Nanobody variants against the DUF4197 domain-containing protein of Gammaproteobacteria

The surface covered by this nanobody has two parts. One is a loop of the target running from A82 to P87, mostly small and greasy but with an arginine at R85. The other is a set of helices and a nearby loop, where acidic residues (D149, D151, E158, D159, D217, E232) surround a greasy patch made by F220, I221, A224 and A225. The target is the DUF4197 domain-containing protein from Gammaproteobacteria. Every structure and every outcome below was computed, not measured: the effects are read from predicted complexes, judged at the binding interface. Residues are numbered sequentially along each chain shown.

Target sequence: MKTASTWMFLTFLFLTPAHADFGKMLEDFKSAGKTMLGQEQSHDGEGLANDTIIDGLREALTLGSQRAIDTIGQEGGFLNNAAIRIPLPPRVQKVSDVMKKFGMSQLADDFENSMNRAAEQAAPEATSILVDAIRSMSISDAKTILQGDQDAATRYFEDKTRPRLATLFSPIVEDSLNNVGATRYYNQLDSKMQAVPVVGQNLNVDLNEYVTQQALDGLFIMLAAEEQKIRENPAARTTSLLKQVFGK

Starting nanobody sequence: QVQLQESGGGLVQAGDSLRLSCAASGRTSSIKTMGWFRQAPGKEREFVAASAYGGLYADSVKGRFTISRNNAKNTVYLQMNSLKPEDTAVYYCVAGERRYVVLLTSEENVDYWGQGTQVTVSS

Folding the sequences together gives this model.
Amino acid sequence: MKTASTWMFLTFLFLTPAHADFGKMLEDFKSAGKTMLGQEQSHDGEGLANDTIIDGLREALTLGSQRAIDTIGQEGGFLNNAAIRIPLPPRVQKVSDVMKKFGMSQLADDFENSMNRAAEQAAPEATSILVDAIRSMSISDAKTILQGDQDAATRYFEDKTRPRLATLFSPIVEDSLNNVGATRYYNQLDSKMQAVPVVGQNLNVDLNEYVTQQALDGLFIMLAAEEQKIRENPAARTTSLLKQVFGK
Amino acid sequence: QVQLQESGGGLVQAGDSLRLSCAASGRTSSIKTMGWFRQAPGKEREFVAASAYGGLYADSVKGRFTISRNNAKNTVYLQMNSLKPEDTAVYYCVAGERRYVVLLTSEENVDYWGQGTQVTVSS
């Protein structure tokens, strides 16, 4: 609450009507950005307005990232979200009919559910890396995001953070997969499929890599959903500056 | 240039099923996401479904409609079961170039629109 006032984001008293024209807001940002790019000296009003707009963007992205992570980190956050649900690995899918014939549907379900639970358990660990990326966002990157498409911020975060997130997530996902029993379910599936004559070989799935990459895909899909909300819906914003920046 | 062509619309009775198809042609390599919107008489266009593993659905059709996609044929399908009179609309195939499927739930993120196919559900 007091932190928001330090950022000049205290109240709805600065709110424009919810249907404020994004096109007009974008023109105002381009004008402020053009001044910043084309000027050697800052002007008090112009320089402060640009800094305020960029700080508003950082706040919006921080709040959106926290909401996305909180959502996907809850039980069912992946499993019950059709856009990001982690499916059976492709090699397991190829033998799904055989699995049904030999009574392995429950084992396959338990495996799928446990992979999604592991992703849900790992997701909260993304917070510090995403917050660091937001804090490190340059003025040039902020302008590109404000002027960009509906997914410009999400693409920035993915490009900036995905390698670090994969490195961080890999051991956390491995621990989570073991804790939820996904590794045990997979080993049972692999062993049973190896014994079926029509299959006759290991499924050969790198489970940790598969779930790590699927969890990251889901994270960035949810960040794109939060970015879309911020750009389109003033009611999803918590401060007056966010409503001014994304005004529509 | 991408072109989307819907088929399978028509007149049916409440409770019936229909299957819509949409074939993409042209520079289809630019398509990342596919789905469906609809516009009922006198109403705004609304999202219906987008292709994902479990499919994304508007609340009004969840459990009754199923979306599927054949990437090799650049074709998306909408299986519509338990049709109601309020499902009467022009159904538009949609496609997007952006990589996050959730963006297709908003019409401003749609890059390509089909011509639409009429579905009429009589009571």

In the starting design, CDR2 of the binder met the target's loop through Y53, which lay against P87, and L56, which lay against A82 and A83. CDR3 did the rest. Binder R98 and R99 faced target acids, Y100 and V102 sat on the greasy helix patch, and L103 rested on D151 and Q228. Binder E108 was close to the target's E232, a pairing of like charges.

The first variant was R98K/R99E, in CDR3. Binder R98 had packed against the target's D149 and Q150 with a salt bridge to D149, while R99 lay on R155 and formed salt bridges with E158 and D159. With the running best as the baseline, R98K/R99E strongly lowered predicted affinity for the target. The model no longer settled on one placement, so no new contacts could be read. R99E probably mattered, since it sets a negative charge before two target acids.

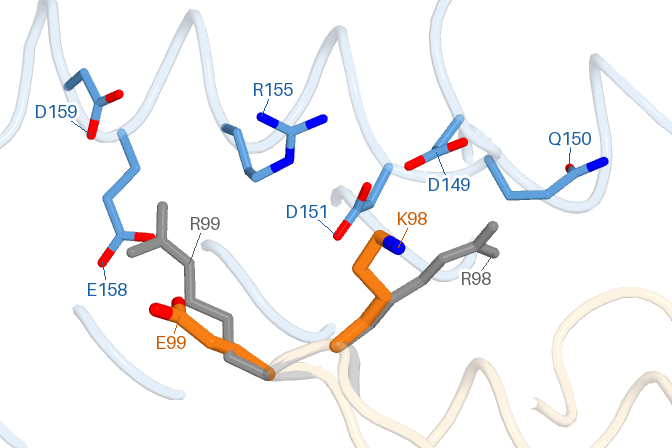
R98K and R99E, with the old side chains in gray, the new ones in orange and target residues D149, R155, E158 and D159 among those in blue, laid onto the earlier design's pose. Dashes in these pictures mark polar contacts in a single prediction; some don't hold up in repeat predictions, and the text doesn't count them.

Next came L103T/N109S, both in CDR3 and both made on the unchanged starting design. Binder L103 packed on the target's D151 and Q228; N109 only grazed Q150 and Q228. With L103T/N109S introduced, the predicted affinity of the binder for the target fell by a wide margin. The computed complex gave no dependable arrangement. A likely contributor is that threonine is shorter and more polar than leucine, leaving less greasy surface to bury.

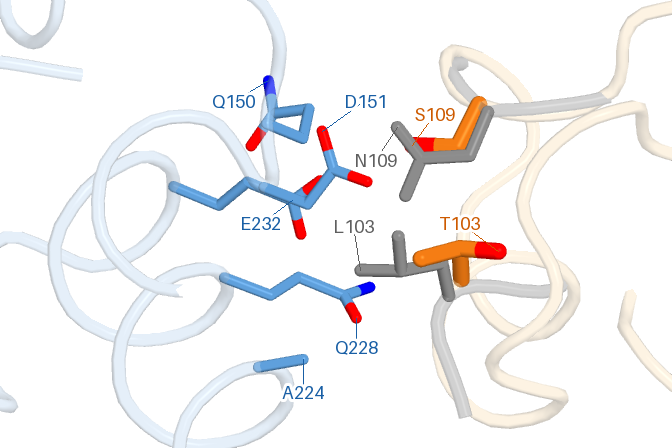
L103T and N109S beside target residues Q150, D151 and Q228, laid onto the earlier design's pose.

Y100L/N109D was then tried on the same starting design. Binder Y100 was the centre of CDR3: it packed on the target's D151, T154, R155, F220, I221 and A224 and hydrogen-bonded to E158. N109 made only light contact with Q150 and Q228. Re: Y100L/N109D on this binder, it was predicted to bind the target far more loosely. No trustworthy contacts remained to compare. Leucine is greasy but has neither an aromatic ring nor a hydroxyl, so it could not replace the bond to E158, which may explain part of the loss.

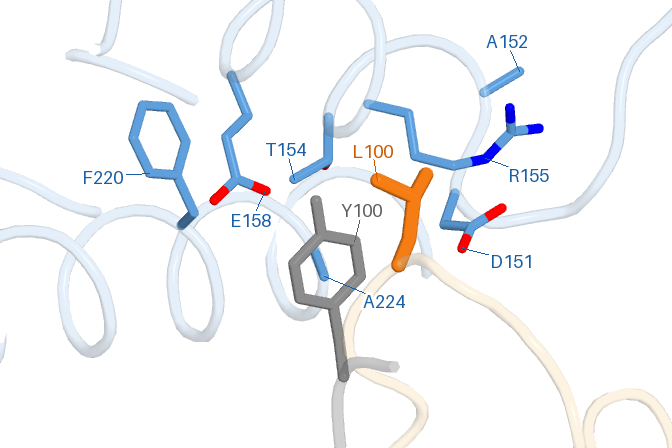
Y100L beside target residues D151, R155, E158 and F220, laid onto the earlier design's pose.

The R99V/L103I variant again started from the original design. It altered the binder arginine that bridged to the target's E158 and D159, and the leucine that lay on D151 and Q228. Bottom line on R99V/L103I: much poorer predicted binding. The interface could not be placed with any certainty. Valine carries no charge and cannot form those salt bridges, which is the plainer suspect; isoleucine is about as greasy as leucine, though differently shaped.

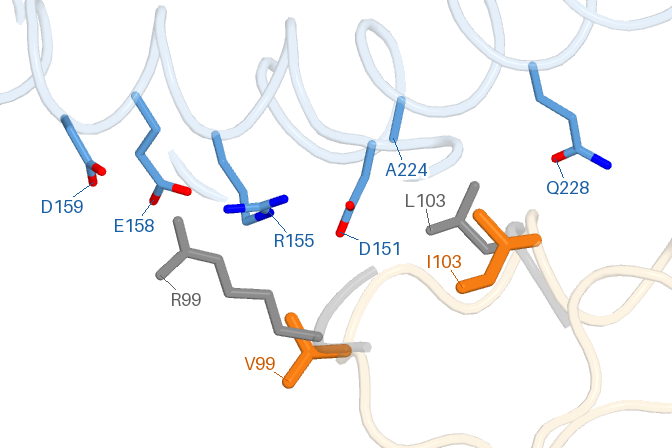
R99V and L103I beside target residues D151, E158, D159 and Q228, laid onto the earlier design's pose.

R98K/T105Y returned to R98, whose salt bridge with the target's D149 a lysine might in principle keep. Binder T105, further along CDR3, had no lasting contact with the target. Predicted binding was evaluated for R98K/T105Y, which hurt it badly. The model offered no stable pose to inspect, and the earlier contacts do not explain the size of the drop. Tyrosine is much bulkier than threonine and may have disturbed the loop, but that is only a guess.

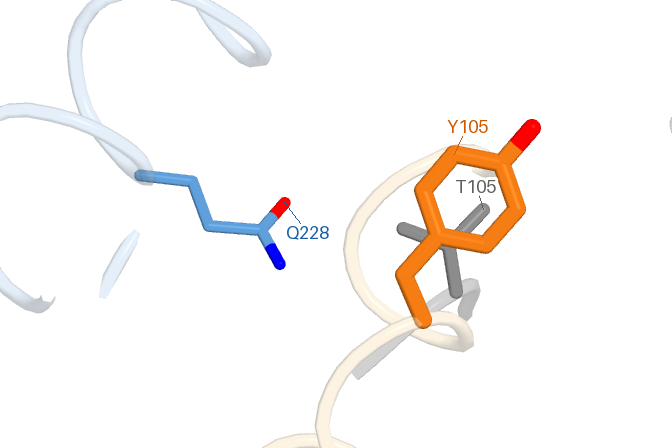
T105Y beside target residue Q228, laid onto the earlier design's pose.

A52T/L56Y moved to CDR2, still on the starting design. Binder A52 just brushed the target's A82 and A83, and L56 packed on the same two alanines. The predicted binding call for A52T/L56Y against the target was a large loss. The two chains could not be docked reliably in the model. Both mutations add bulk where the binder meets small target residues, so crowding is a reasonable inference, though the two were never separated.

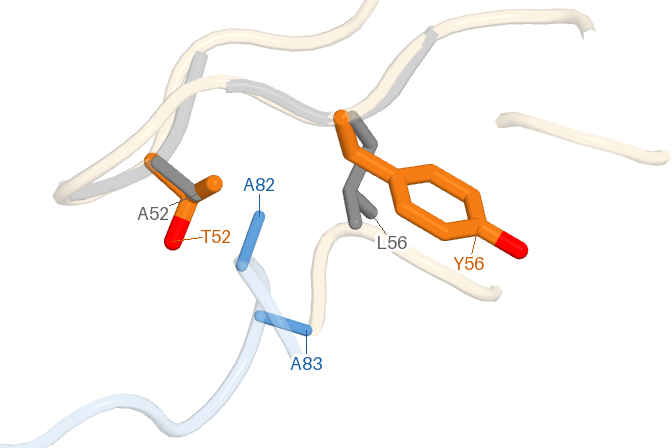
L56Y and A52T beside target residues A82 and A83, laid onto the earlier design's pose.

L103G/T105H went back to CDR3. Binder L103 still packed on the target's D151 and Q228, and T105 still had no steady partner. Measured against the running best, which was still the starting design, L103G/T105H sharply lowered predicted affinity for the target. No firm contacts emerged at either position. Glycine has no side chain to fill the space leucine had occupied, and it also makes a loop more flexible, so L103G is a likely contributor.

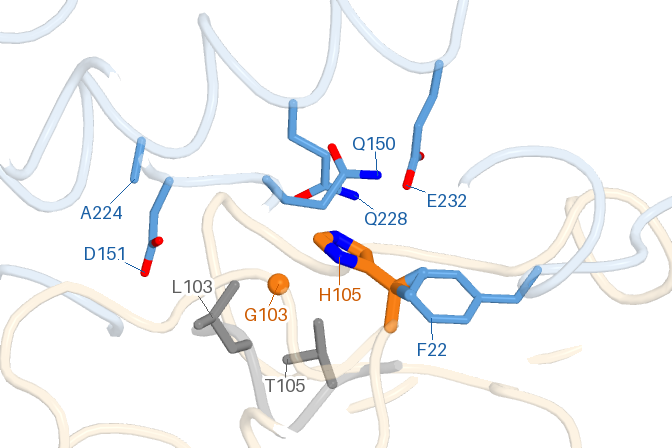
L103G and T105H with target residues Q150, D151, Q228 and E232.

Y53R/L103M combined the two loops. Binder Y53 in CDR2 lay against the target's P87, and L103 in CDR3 against D151 and Q228. With Y53R/L103M introduced, the predicted affinity of the binder for the target rose by a large margin, and both mutations were carried forward. R53 packed on the target's I84 and R85, hydrogen-bonded to the I84 backbone and to Q214, and formed a salt bridge with D217. M103 packed on Q150 and D151, while binder L56 lost its packing on A83. The new charge pairing with D217 is the likeliest reason, but M103 may have helped.

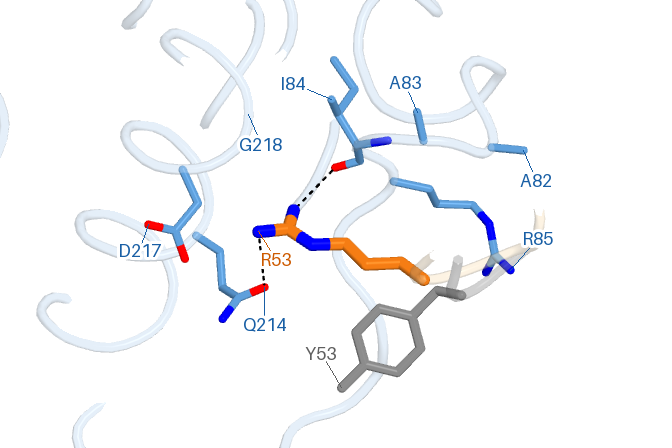
Y53R beside target residues I84, R85, Q214 and D217.

G54N/R99G was built on that improved design. Binder G54 shared a backbone-to-backbone hydrogen bond with the target's A82, and R99 held its salt bridges with E158 and D159. Re: G54N/R99G on this binder, it was predicted to bind the target much more loosely. N54 now packed on the target's R85 and hydrogen-bonded to its backbone, but G99 merely grazed I221, and binder R98 came near R155, which has the same charge. The loss of the acid-facing arginine plausibly outweighed what asparagine gained.

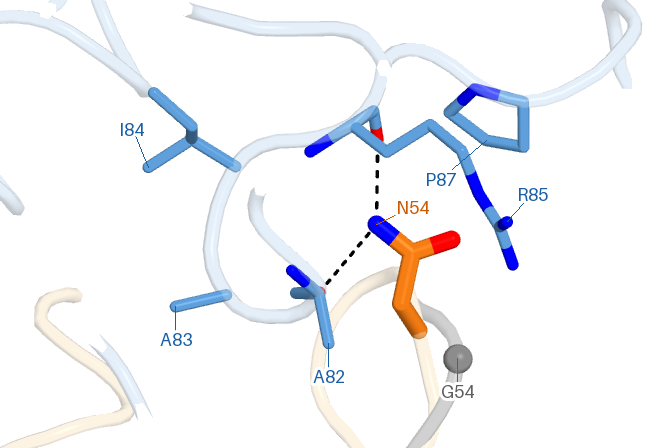
G54N beside target residues A82, I84, R85 and P87.

G55L/Y100S was made on the same running best, with R53 and M103 in place. Binder G55 scarcely met the target's A82, while Y100 still spanned the patch from D151 to A224 and bonded to E158. Bottom line on G55L/Y100S: far poorer predicted binding. The model could not commit to an arrangement. Serine is small and polar and cannot cover the greasy area a tyrosine covers; the leucine at 55 may have added trouble of its own.

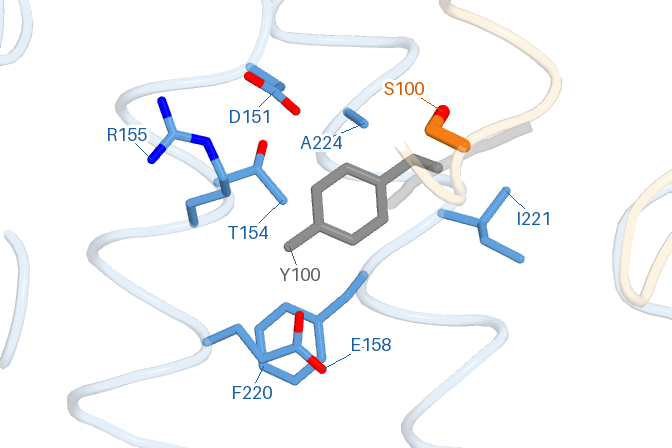
Y100S beside target residues R155, E158, F220 and I221, laid onto the earlier design's pose.

Y100R/S106H tested the same tyrosine with a charged replacement. Alongside it, binder S106, which hydrogen-bonded to the target's Q228, became histidine. Predicted binding was evaluated for Y100R/S106H, which hurt it severely. Nothing at the interface could be read with confidence. An arginine might have suited the target's E158, but it lacks the aromatic ring that lay over F220 and I221, and that is probably part of the cost.

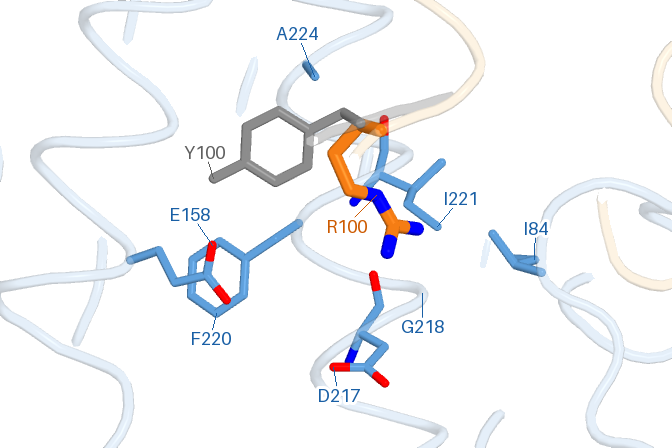
Y100R beside target residues E158, D217, F220 and I221, laid onto the earlier design's pose.

V101Y/E108K changed two CDR3 residues that had contributed little. Binder V101 only skimmed the target's I221, and E108 stood near E232 with the same negative charge. The predicted binding call for V101Y/E108K against the target was a clear gain, and both mutations were kept. Y101 packed on the target's A83 and I221 and hydrogen-bonded to the A83 backbone. K108 lightly touched Q150, and neighbouring binder residues gained contacts, including a hydrogen bond from Y100 to the T154 backbone. Tyrosine's added surface and the removal of a like-charge clash both fit the result.

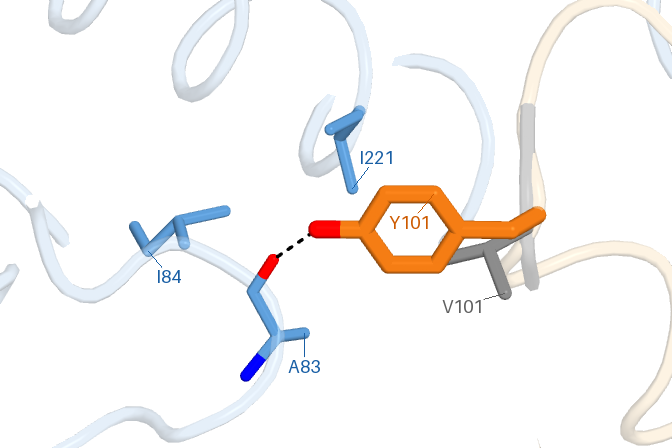
V101Y beside target residues A83, I84 and I221.

L56M/S106L followed on that design. Binder L56 by then made only slight contact with the target's A83, and S106 hydrogen-bonded to E232. Taking the running best as the baseline, L56M/S106L clearly raised predicted affinity for the target, and both mutations were carried forward. M56 packed on A83, L106 packed on Q228 and E232, and binder K108 now formed a salt bridge with E232. Some contacts were lost, among them R98's salt bridge with D151. Larger greasy contact from L106 probably helped, but the share due to each mutation is unknown.

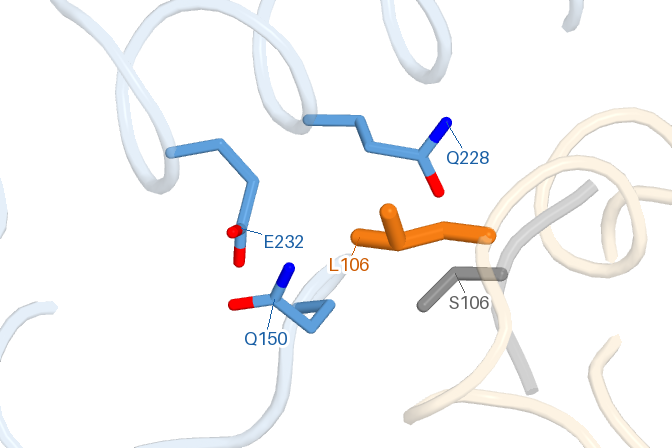
S106L beside target residues Q150, Q228 and E232.

R53Y/Y101V restored the starting residues at two positions while leaving the other accepted mutations in place. Binder R53 held the target's I84, Q214 and D217, and Y101 held A83 and I221. With R53Y/Y101V introduced, the predicted affinity of the binder for the target fell steeply. Y53 went back to packing on P87, and V101 had only weak contact with A83 and I221. Binder G54 also lost its backbone bond to A82, and R99 its salt bridge with D159. Uncharged tyrosine cannot pair with D217, which probably accounts for part of the drop.

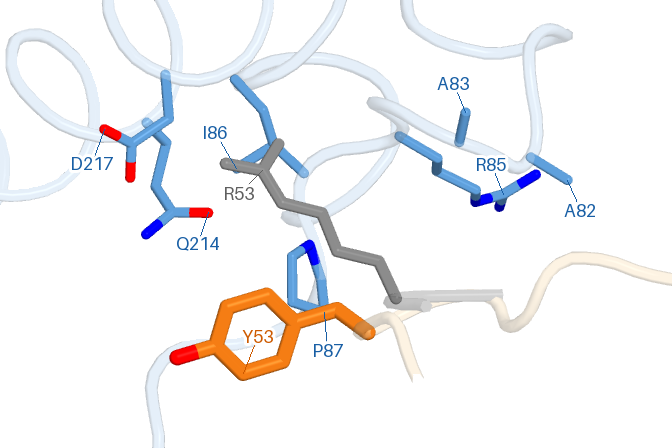
R53Y beside target residues A83, P87, Q214 and D217.

R53F/T105S was made on the same running best. Binder R53 still had its salt bridge with the target's D217 and its bonds around I84 and Q214, and T105 now hydrogen-bonded to Q228. Re: R53F/T105S on this binder, it was predicted to bind the target far more loosely. The modelled complex lost any definite placement. Phenylalanine has neither a charge nor a hydrogen-bonding group to offer D217 or Q214, while serine could still bond, so R53F is the likelier culprit.

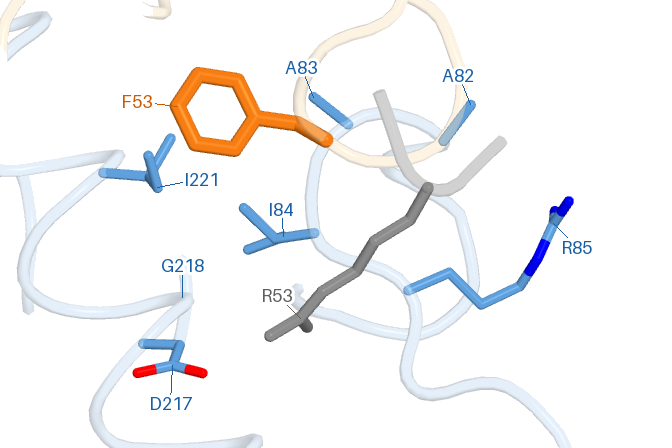
R53F beside target residues I84, R85, D217 and I221, laid onto the earlier design's pose.

The overall best was therefore the variant completed by L56M/S106L. It carries Y53R, L56M, V101Y, L103M, S106L and E108K, and was predicted to bind far better than the starting design.

Best nanobody sequence: QVQLQESGGGLVQAGDSLRLSCAASGRTSSIKTMGWFRQAPGKEREFVAASARGGMYADSVKGRFTISRNNAKNTVYLQMNSLKPEDTAVYYCVAGERRYYVMLTLEKNVDYWGQGTQVTVSS

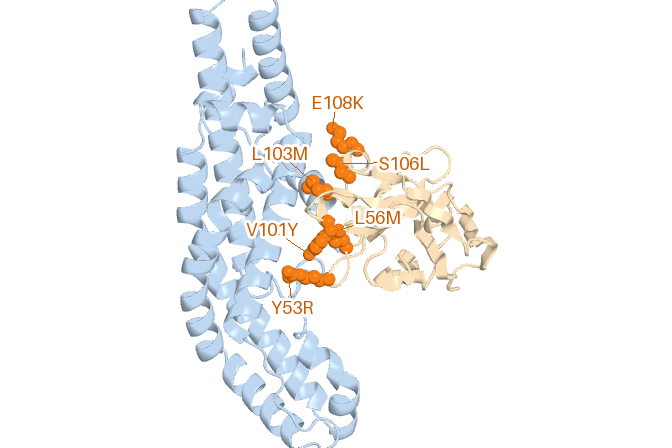
The whole final complex, with the target in pale blue, the binder in pale orange and the side chains that differ from the start as orange spheres.

For this target, the predictions favor a binder that matches charge at the edges and buries greasy and aromatic surface in the middle. Position 53 appears to want an arginine, reaching the target's D217, Q214 and I84; tyrosine and phenylalanine there both came with large losses, though each had a partner mutation. Position 99 also favors arginine, facing E158 and D159: glutamate, valine and glycine all accompanied steep drops. Position 100 favors tyrosine, which combines a ring over F220 and I221 with a bond to E158, and leucine, serine and arginine each fell short in company with another change. At 103 a long, greasy side chain looks best, with methionine in the best design and threonine and glycine in poor ones; isoleucine's failure is clouded by R99V.

Tyrosine at 101, methionine at 56, leucine at 106 and lysine at 108 belong to the best design, but they arrived in pairs, so their separate worth is unsettled. Lysine at 108 at least makes sense opposite E232. Arginine at 98 is best left alone, since lysine failed twice, each time beside another mutation. The things to avoid are negative charge facing the target's acids, loss of the aromatic ring at 100, and, more tentatively, extra bulk at 52, 55 and 105 or a change at G54, whose backbone meets A82.